# Substitutions in an antibody Fv modelled against ribosomal protein L29

The starting design was an antibody Fv set against the helices of 50S ribosomal protein L29 from Bacteroidota. All structures and changes in binding described here were predicted, not measured.

Target: MKNSIVKNNVSFGEKELEEALVALTSLIDKCEKAKDKLEQSSSQQTLLKRRIKALQIAVSLIKEKI

Starting design: VH: QVQLQESGPGLVKPSETLSLTCTVSGGSVDDYKDRWGWIRQPPGKGLEWIGSIDQIESTNYNPSLKSRVTISVDTSKNQFSLKMNSMTAADTAVYYCAREEFHFIETPRGPTLNLKVYWGQGTLVTVSS VL: QSALTQPPSVSGAPGQRVAISCTGSSANSGKYNYVHWYQQLPRTAPKLLIYGNKNRPSGVPDRFSGSQSGTSASLVITGLQPEDEADYFCQSYDNFLGARVFGTGTKVTVL

Numbering is sequential along each chain. Binder residues carry VH or VL, and unlabelled residues belong to the target.

VH Phe102 and VH Phe104 of CDR-H3 covered Leu21 and its neighbours, while VH Tyr32 lay against Thr25, Ile28 and Gln56. CDR-H2 ran from Lys53 to Glu64. VL mainly met Glu14, Glu18 and the end of the target chain, Lys63 to Ile66. Each round started from the incumbent, the best design so far, and only improvements were carried forward.

## 1. VH p.Tyr32Trp

The mutant VH p.Tyr32Trp was predicted to be affinity-reducing. In CDR-H1, the tyrosine had hydrogen-bonded to Asp29 and the Thr25 backbone. Tryptophan kept the packing and reached Val59 but lost those bonds, and VH Phe102 left Leu21. The larger ring may have fitted poorly between the helices.

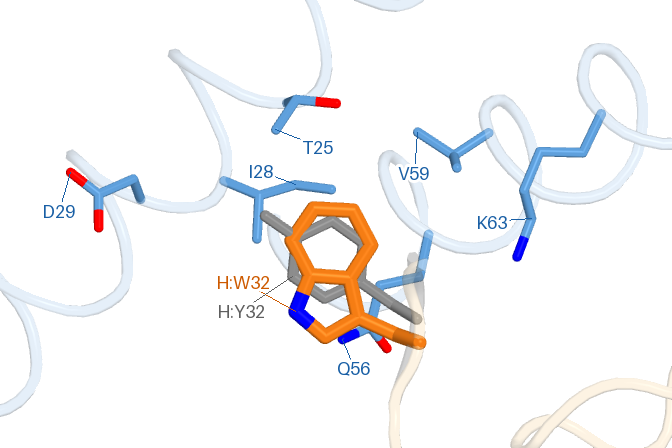
VH p.Tyr32Trp near Thr25, Ile28 and Asp29, with the old side chain gray, the new one orange and target residues blue. Dashes in these pictures mark polar contacts in a single prediction; a bond that most other predictions lack is treated as absent in the text.

## 2. VH p.Tyr32Leu / VL p.Tyr34Ile

With VH p.Tyr32Leu / VL p.Tyr34Ile, the binder was predicted to underperform the incumbent by a wide margin. Both tyrosines had bonded to acidic side chains, VH Tyr32 to Asp29 and VL Tyr34 to Glu18, which aliphatic replacements cannot do. The variant could not be placed reliably on the target, so its contacts offered no explanation.

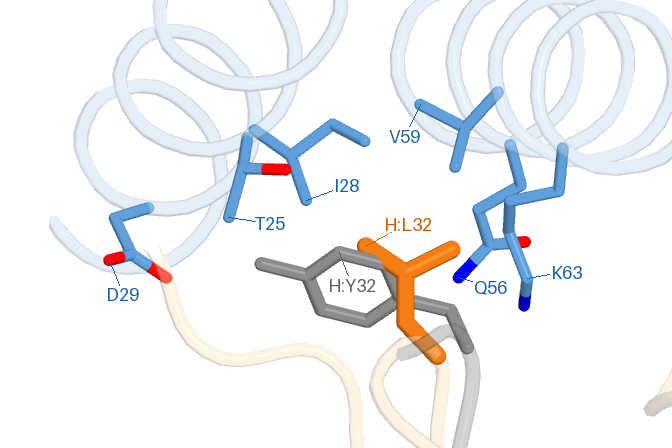
VH p.Tyr32Leu with Thr25, Ile28, Asp29 and Gln56.

## 3. VH p.Asp34Ser

When VH p.Asp34Ser was introduced, the modelled complex was about as tight as before. This CDR-H1 position bonded to Lys63 through its own backbone, which serine offered equally well.

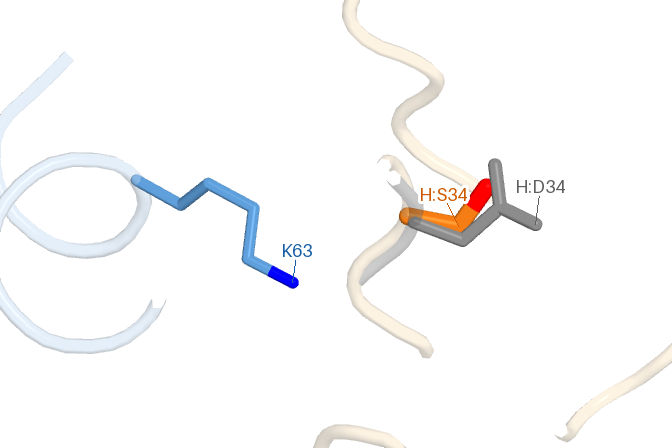
VH p.Asp34Ser beside Lys63.

## 4. VH p.Glu100Arg / VL p.Tyr34Ile

Variant VH p.Glu100Arg / VL p.Tyr34Ile increased predicted affinity and became the incumbent. The CDR-H3 glutamate had made no lasting contact, whereas arginine hydrogen-bonded to the Ile66 backbone. In CDR-L1, isoleucine still packed against Glu14 and Ile66 but gave up the tyrosine's bonds to Glu18 and the Glu14 backbone.

Elsewhere, VH Tyr32 left Gln56 and VL Arg100 lost its bond to the Lys63 backbone. Removing an acid near the target's C-terminus may have helped, but the two substitutions' contributions could not be separated.

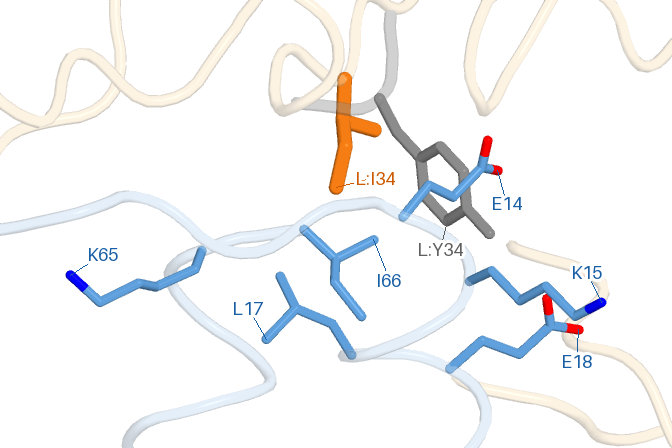
VL p.Tyr34Ile with Glu14, Glu18 and Ile66.

## 5. VH p.Asp34Tyr / p.Leu113His

The mutant VH p.Asp34Tyr / p.Leu113His was classed as affinity-reducing in the prediction. VH Tyr34 kept the backbone bond to Lys63. In CDR-H3, histidine retained the leucine's contacts with Glu18 and Ile66, added a hydrogen bond to Glu18 and touched Glu14. However, VH Asp54 lost a salt bridge to Lys63. That loss, or a polar ring beside Ile66, may have outweighed the gains.

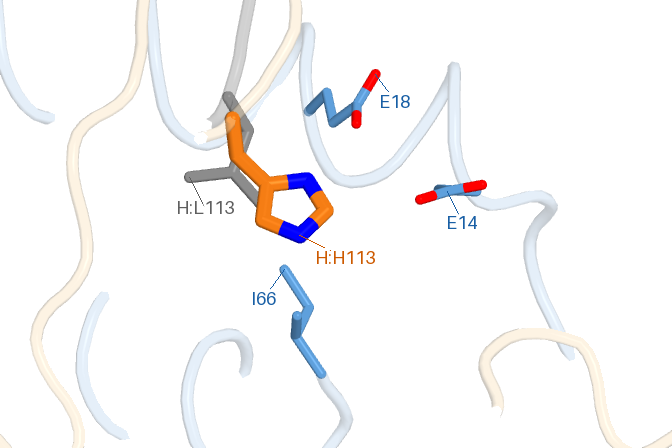
VH p.Leu113His with Glu14, Glu18 and Ile66.

## 6. VL p.Arg100Tyr

Carrying VL p.Arg100Tyr, the binder was expected to underperform the incumbent. Like the CDR-L3 arginine, tyrosine bonded to the backbone of Glu64 and Ile66, but it replaced the Glu64 salt bridge with packing. VH Arg35 and VH Ser52 also lost Glu64, although VH Asn60 gained a bond to it. This wider rearrangement may have been the cost.

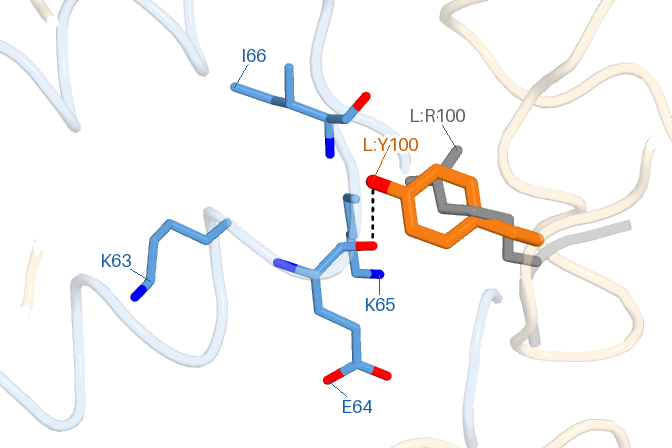
VL p.Arg100Tyr beside Lys63 to Ile66.

## 7. VH p.Asp34Asn / VL p.Gly98Asn

Introducing VH p.Asp34Asn / VL p.Gly98Asn made little difference to predicted binding. The backbone bond from VH position 34 to Lys63 persisted, and VL position 98 in CDR-L3 had no stable contact either way. VH Arg35 stopped packing on Lys63 and VL Arg100 lost its Glu64 salt bridge, without evident penalty.

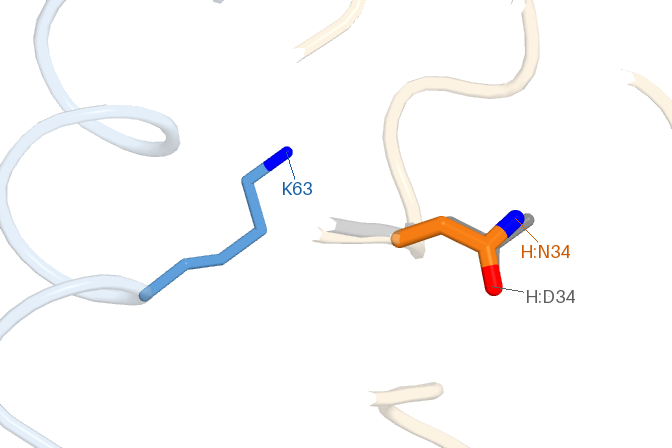
VH p.Asp34Asn beside Lys63.

## 8. VH p.Pro111Arg

Variant VH p.Pro111Arg raised computed affinity and became the incumbent. The CDR-H3 proline had only packed against Val22. Arginine preserved that contact and reached along the helix to form a salt bridge with Asp29, so its combination of a long aliphatic stem and a charged tip probably explained the gain. VH Tyr32 regained Gln56, while VH Ile56 left Gln56 and VH Ser58 lost its bond to Ser60.

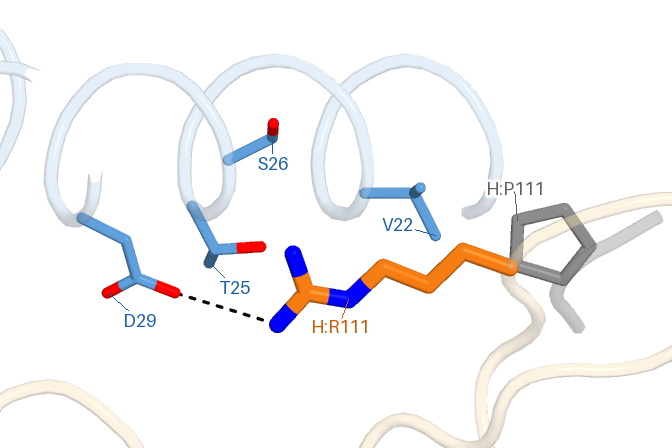
VH p.Pro111Arg with Val22, Thr25, Ser26 and Asp29.

## 9. VH p.Tyr32Leu / p.Asp34Ser

The mutant VH p.Tyr32Leu / p.Asp34Ser was predicted to be roughly affinity-neutral. Leucine gave up Thr25, Gln56 and the Asp29 hydrogen bond, packing instead on Ile28 and Val59. Both positions kept their backbone bonds to Lys63. VH Arg35 and VH Ser58 gained bonds to Ser60, which may have compensated. Unlike in round 2, leucine was tolerated in this background.

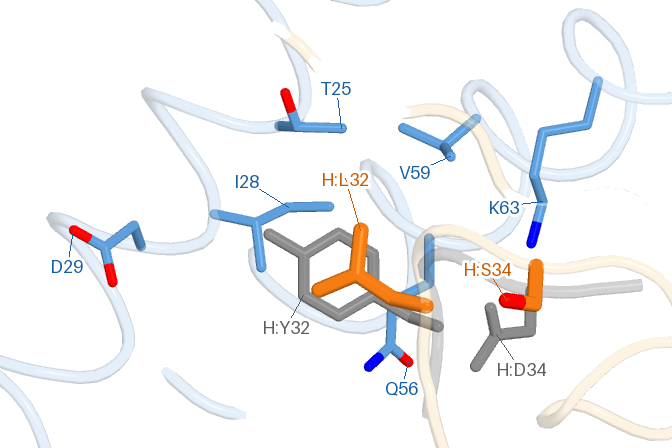
VH p.Tyr32Leu / p.Asp34Ser with Ile28, Asp29, Val59 and Lys63.

## 10. VH p.Tyr32Trp

Reassessed on the newer incumbent, VH p.Tyr32Trp again underperformed in the prediction. Tryptophan touched Thr25 and Val59 but lost Ile28, Gln56 and the Asp29 bond. Since leucine had managed without that bond, bulk or shape seemed the likelier problem.

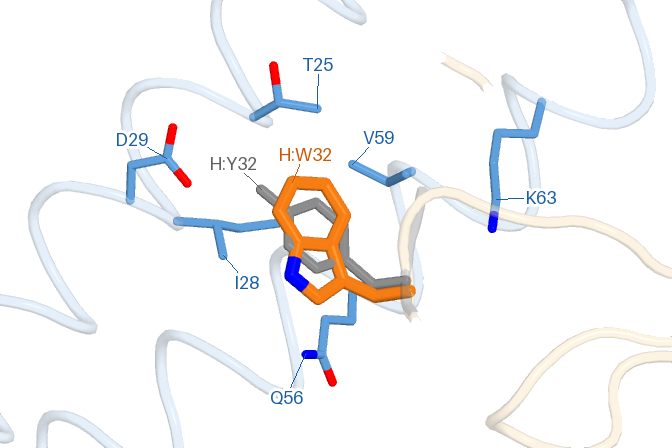
VH p.Tyr32Trp with Thr25, Ile28, Asp29 and Val59.

## 11. VL p.Asn33Gly / p.Phe96Ser

When VL p.Asn33Gly / p.Phe96Ser was introduced, the modelled complex was essentially no tighter or weaker. Neither position, in CDR-L1 and CDR-L3 respectively, held the target before or after. VH Ile56 regained Gln56 and VH Ser58 regained Ser60, to no clear benefit.

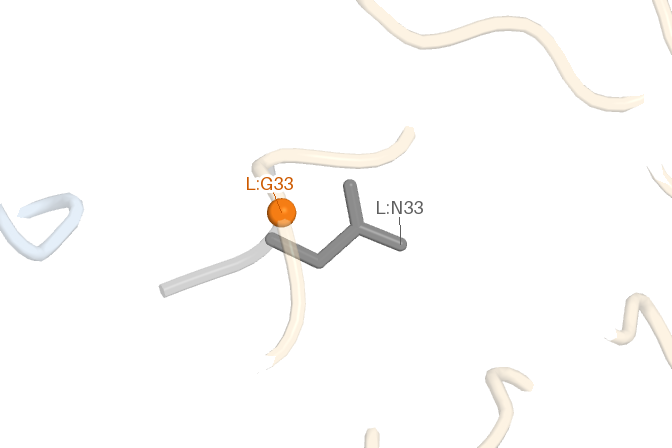
VL p.Asn33Gly, with no target residue close enough to show.

## 12. VH p.Ser52Gly / VL p.Arg100Lys

Variant VH p.Ser52Gly / VL p.Arg100Lys roughly matched the incumbent's predicted affinity. Glycine removed a CDR-H2 hydrogen bond to Glu64. Lysine kept the bond to the Glu64 backbone but lost the salt bridge and the bond to Ile66, and VL Ile34 also left Ile66. These contacts appeared dispensable here.

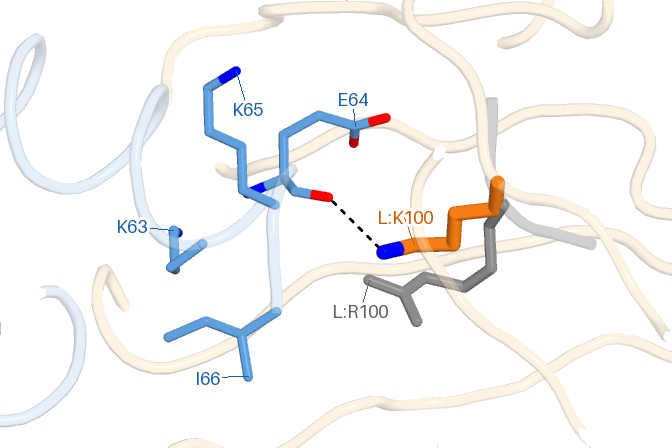
VL p.Arg100Lys beside Lys63 to Ile66.

## 13. VH p.Asp34Ser

The mutant VH p.Asp34Ser was once more computed to be about affinity-neutral. Its backbone still bonded to Lys63, and the return of the bond from VH Ser58 to Ser60 brought no evident gain.

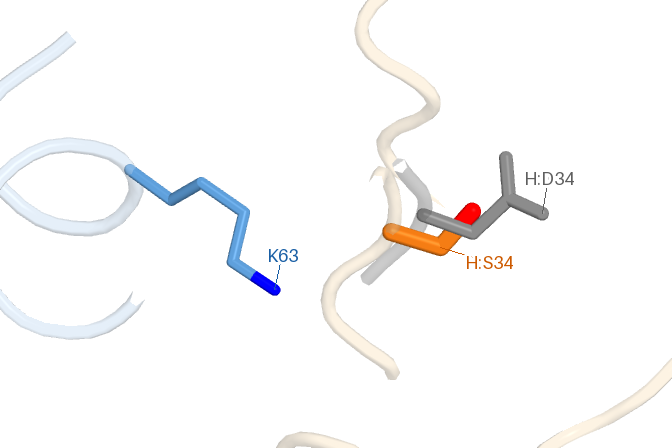
VH p.Asp34Ser next to Lys63.

## 14. VH p.Glu101Asp

With VH p.Glu101Asp, the binder was predicted to perform much like the incumbent. The substitution shortened a CDR-H3 side chain while keeping its charge, and neither form engaged the target consistently.

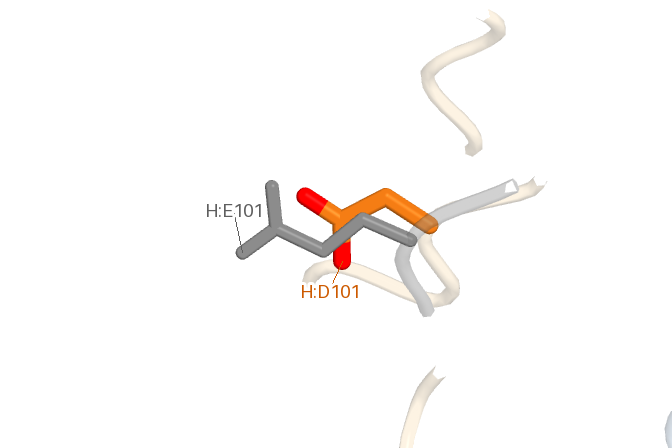
VH p.Glu101Asp, with no target residue near enough to draw.

## 15. VH p.Asp34Tyr / VL p.Gly52Ser

Introducing VH p.Asp34Tyr / VL p.Gly52Ser left modelled binding about the same. In CDR-L2, serine packed against Glu14, which glycine had only grazed. VH Tyr34 kept the backbone bond to Lys63. Its tolerance here cast suspicion on the histidine in round 5, though the backgrounds differed.

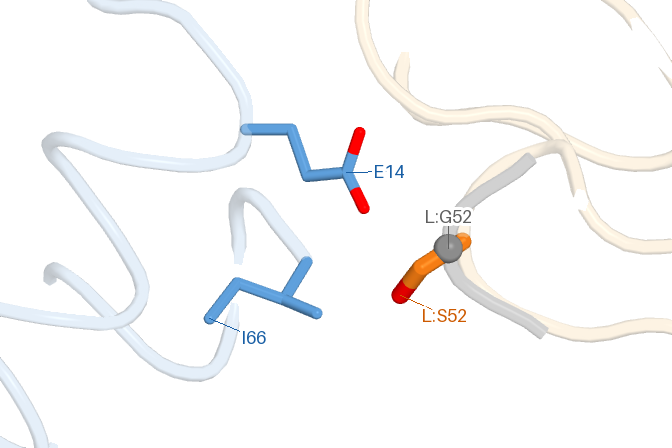
VL p.Gly52Ser with Glu14 and Ile66.

## 16. VL p.Pro57Ala

Variant VL p.Pro57Ala had a predicted affinity close to the incumbent's. Neither proline nor alanine at this CDR-L2 position made lasting contact with the target.

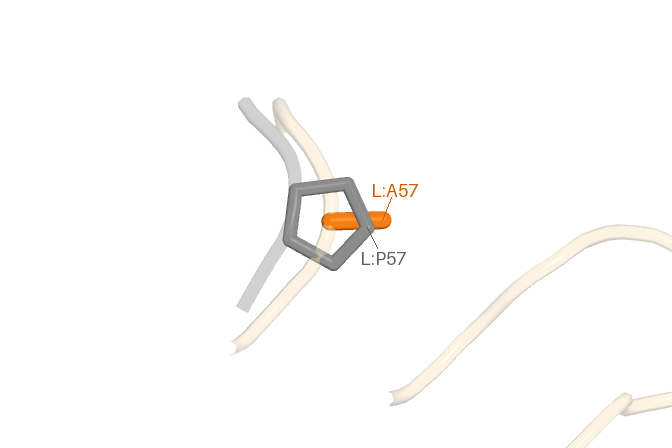
VL p.Pro57Ala, with no target residue close enough to appear.

## 17. VH p.Asp34Asn / p.Arg100Trp

The mutant VH p.Asp34Asn / p.Arg100Trp was classed as roughly affinity-neutral in the model. Asparagine kept the backbone bond to Lys63. Tryptophan lost the arginine's bond to Ile66, while VL Arg100 regained the Lys63 backbone. A positive charge at VH position 100 therefore seemed unnecessary in this setting.

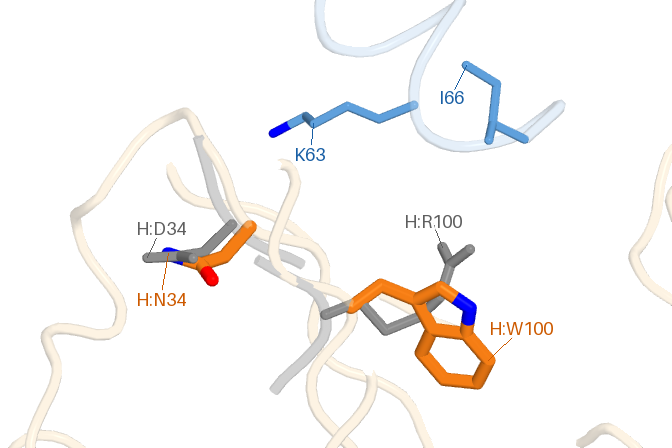
VH p.Asp34Asn / p.Arg100Trp with Lys63 and Ile66.

## 18. VL p.Arg100Phe

With VL p.Arg100Phe, the binder was expected to perform about as well as the incumbent. Phenylalanine exchanged the arginine's polar contacts for packing on Lys65 and Ile66, and VH Arg35 lost its Glu64 salt bridge. New contacts may have offset this: VH Lys33 paired with Asp29, VH Leu113 reached Leu21 and VL Tyr93 bonded to Glu64. Lost charge alone thus seemed insufficient to explain round 6.

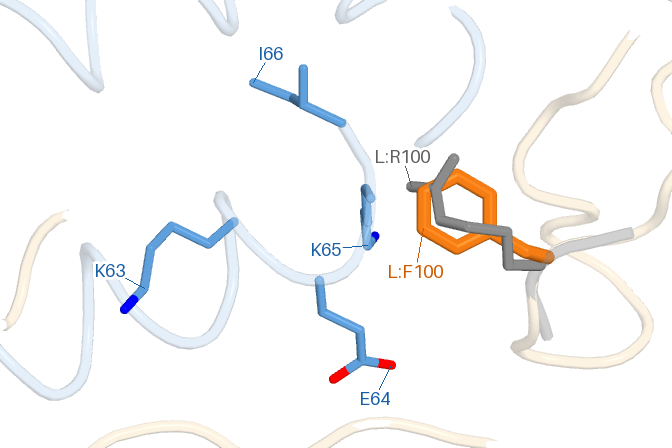
VL p.Arg100Phe beside Lys63 to Ile66.

## The final design and what the target favoured

The best design came from round 8 and carried VH p.Glu100Arg / p.Pro111Arg with VL p.Tyr34Ile. It was predicted to bind far better than the start, with moderate confidence in the interface.

Final design: VH: QVQLQESGPGLVKPSETLSLTCTVSGGSVDDYKDRWGWIRQPPGKGLEWIGSIDQIESTNYNPSLKSRVTISVDTSKNQFSLKMNSMTAADTAVYYCARREFHFIETPRGRTLNLKVYWGQGTLVTVSS VL: QSALTQPPSVSGAPGQRVAISCTGSSANSGKYNIVHWYQQLPRTAPKLLIYGNKNRPSGVPDRFSGSQSGTSASLVITGLQPEDEADYFCQSYDNFLGARVFGTGTKVTVL

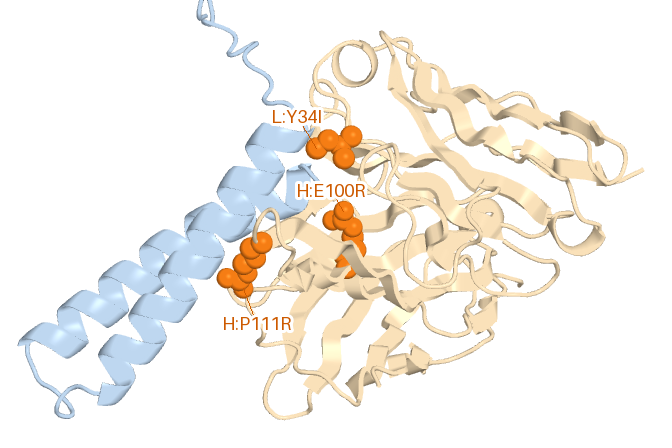
The final complex, with the target pale blue, the binder pale orange and side chains that differ from the start as orange spheres.

The predictions favoured a hydrophobic centre bordered by partners for the target's acids. VH Phe102 and VH Phe104, never varied, covered Leu21, Val22, Thr25 and Ile66, while VH Arg35 and VH Asp54 paired with Glu64 and Lys63. The clearest single gain was a long, positive side chain at VH position 111, spanning Val22 and Asp29.

Around Ile66, the predictions favoured VH Arg100 together with VL Ile34, although tryptophan could stand in for that arginine. VH position 32 suited tyrosine and accepted leucine in one background. VH position 34 bonded through its backbone and tolerated varied side chains, and VL position 100 accepted arginine, lysine or phenylalanine.

The predictions argued against tryptophan at VH position 32, tyrosine at VL position 100 and, less certainly, histidine in place of VH Leu113. The largest predicted loss came from replacing VH Tyr32 and VL Tyr34 together with aliphatic residues in the starting design.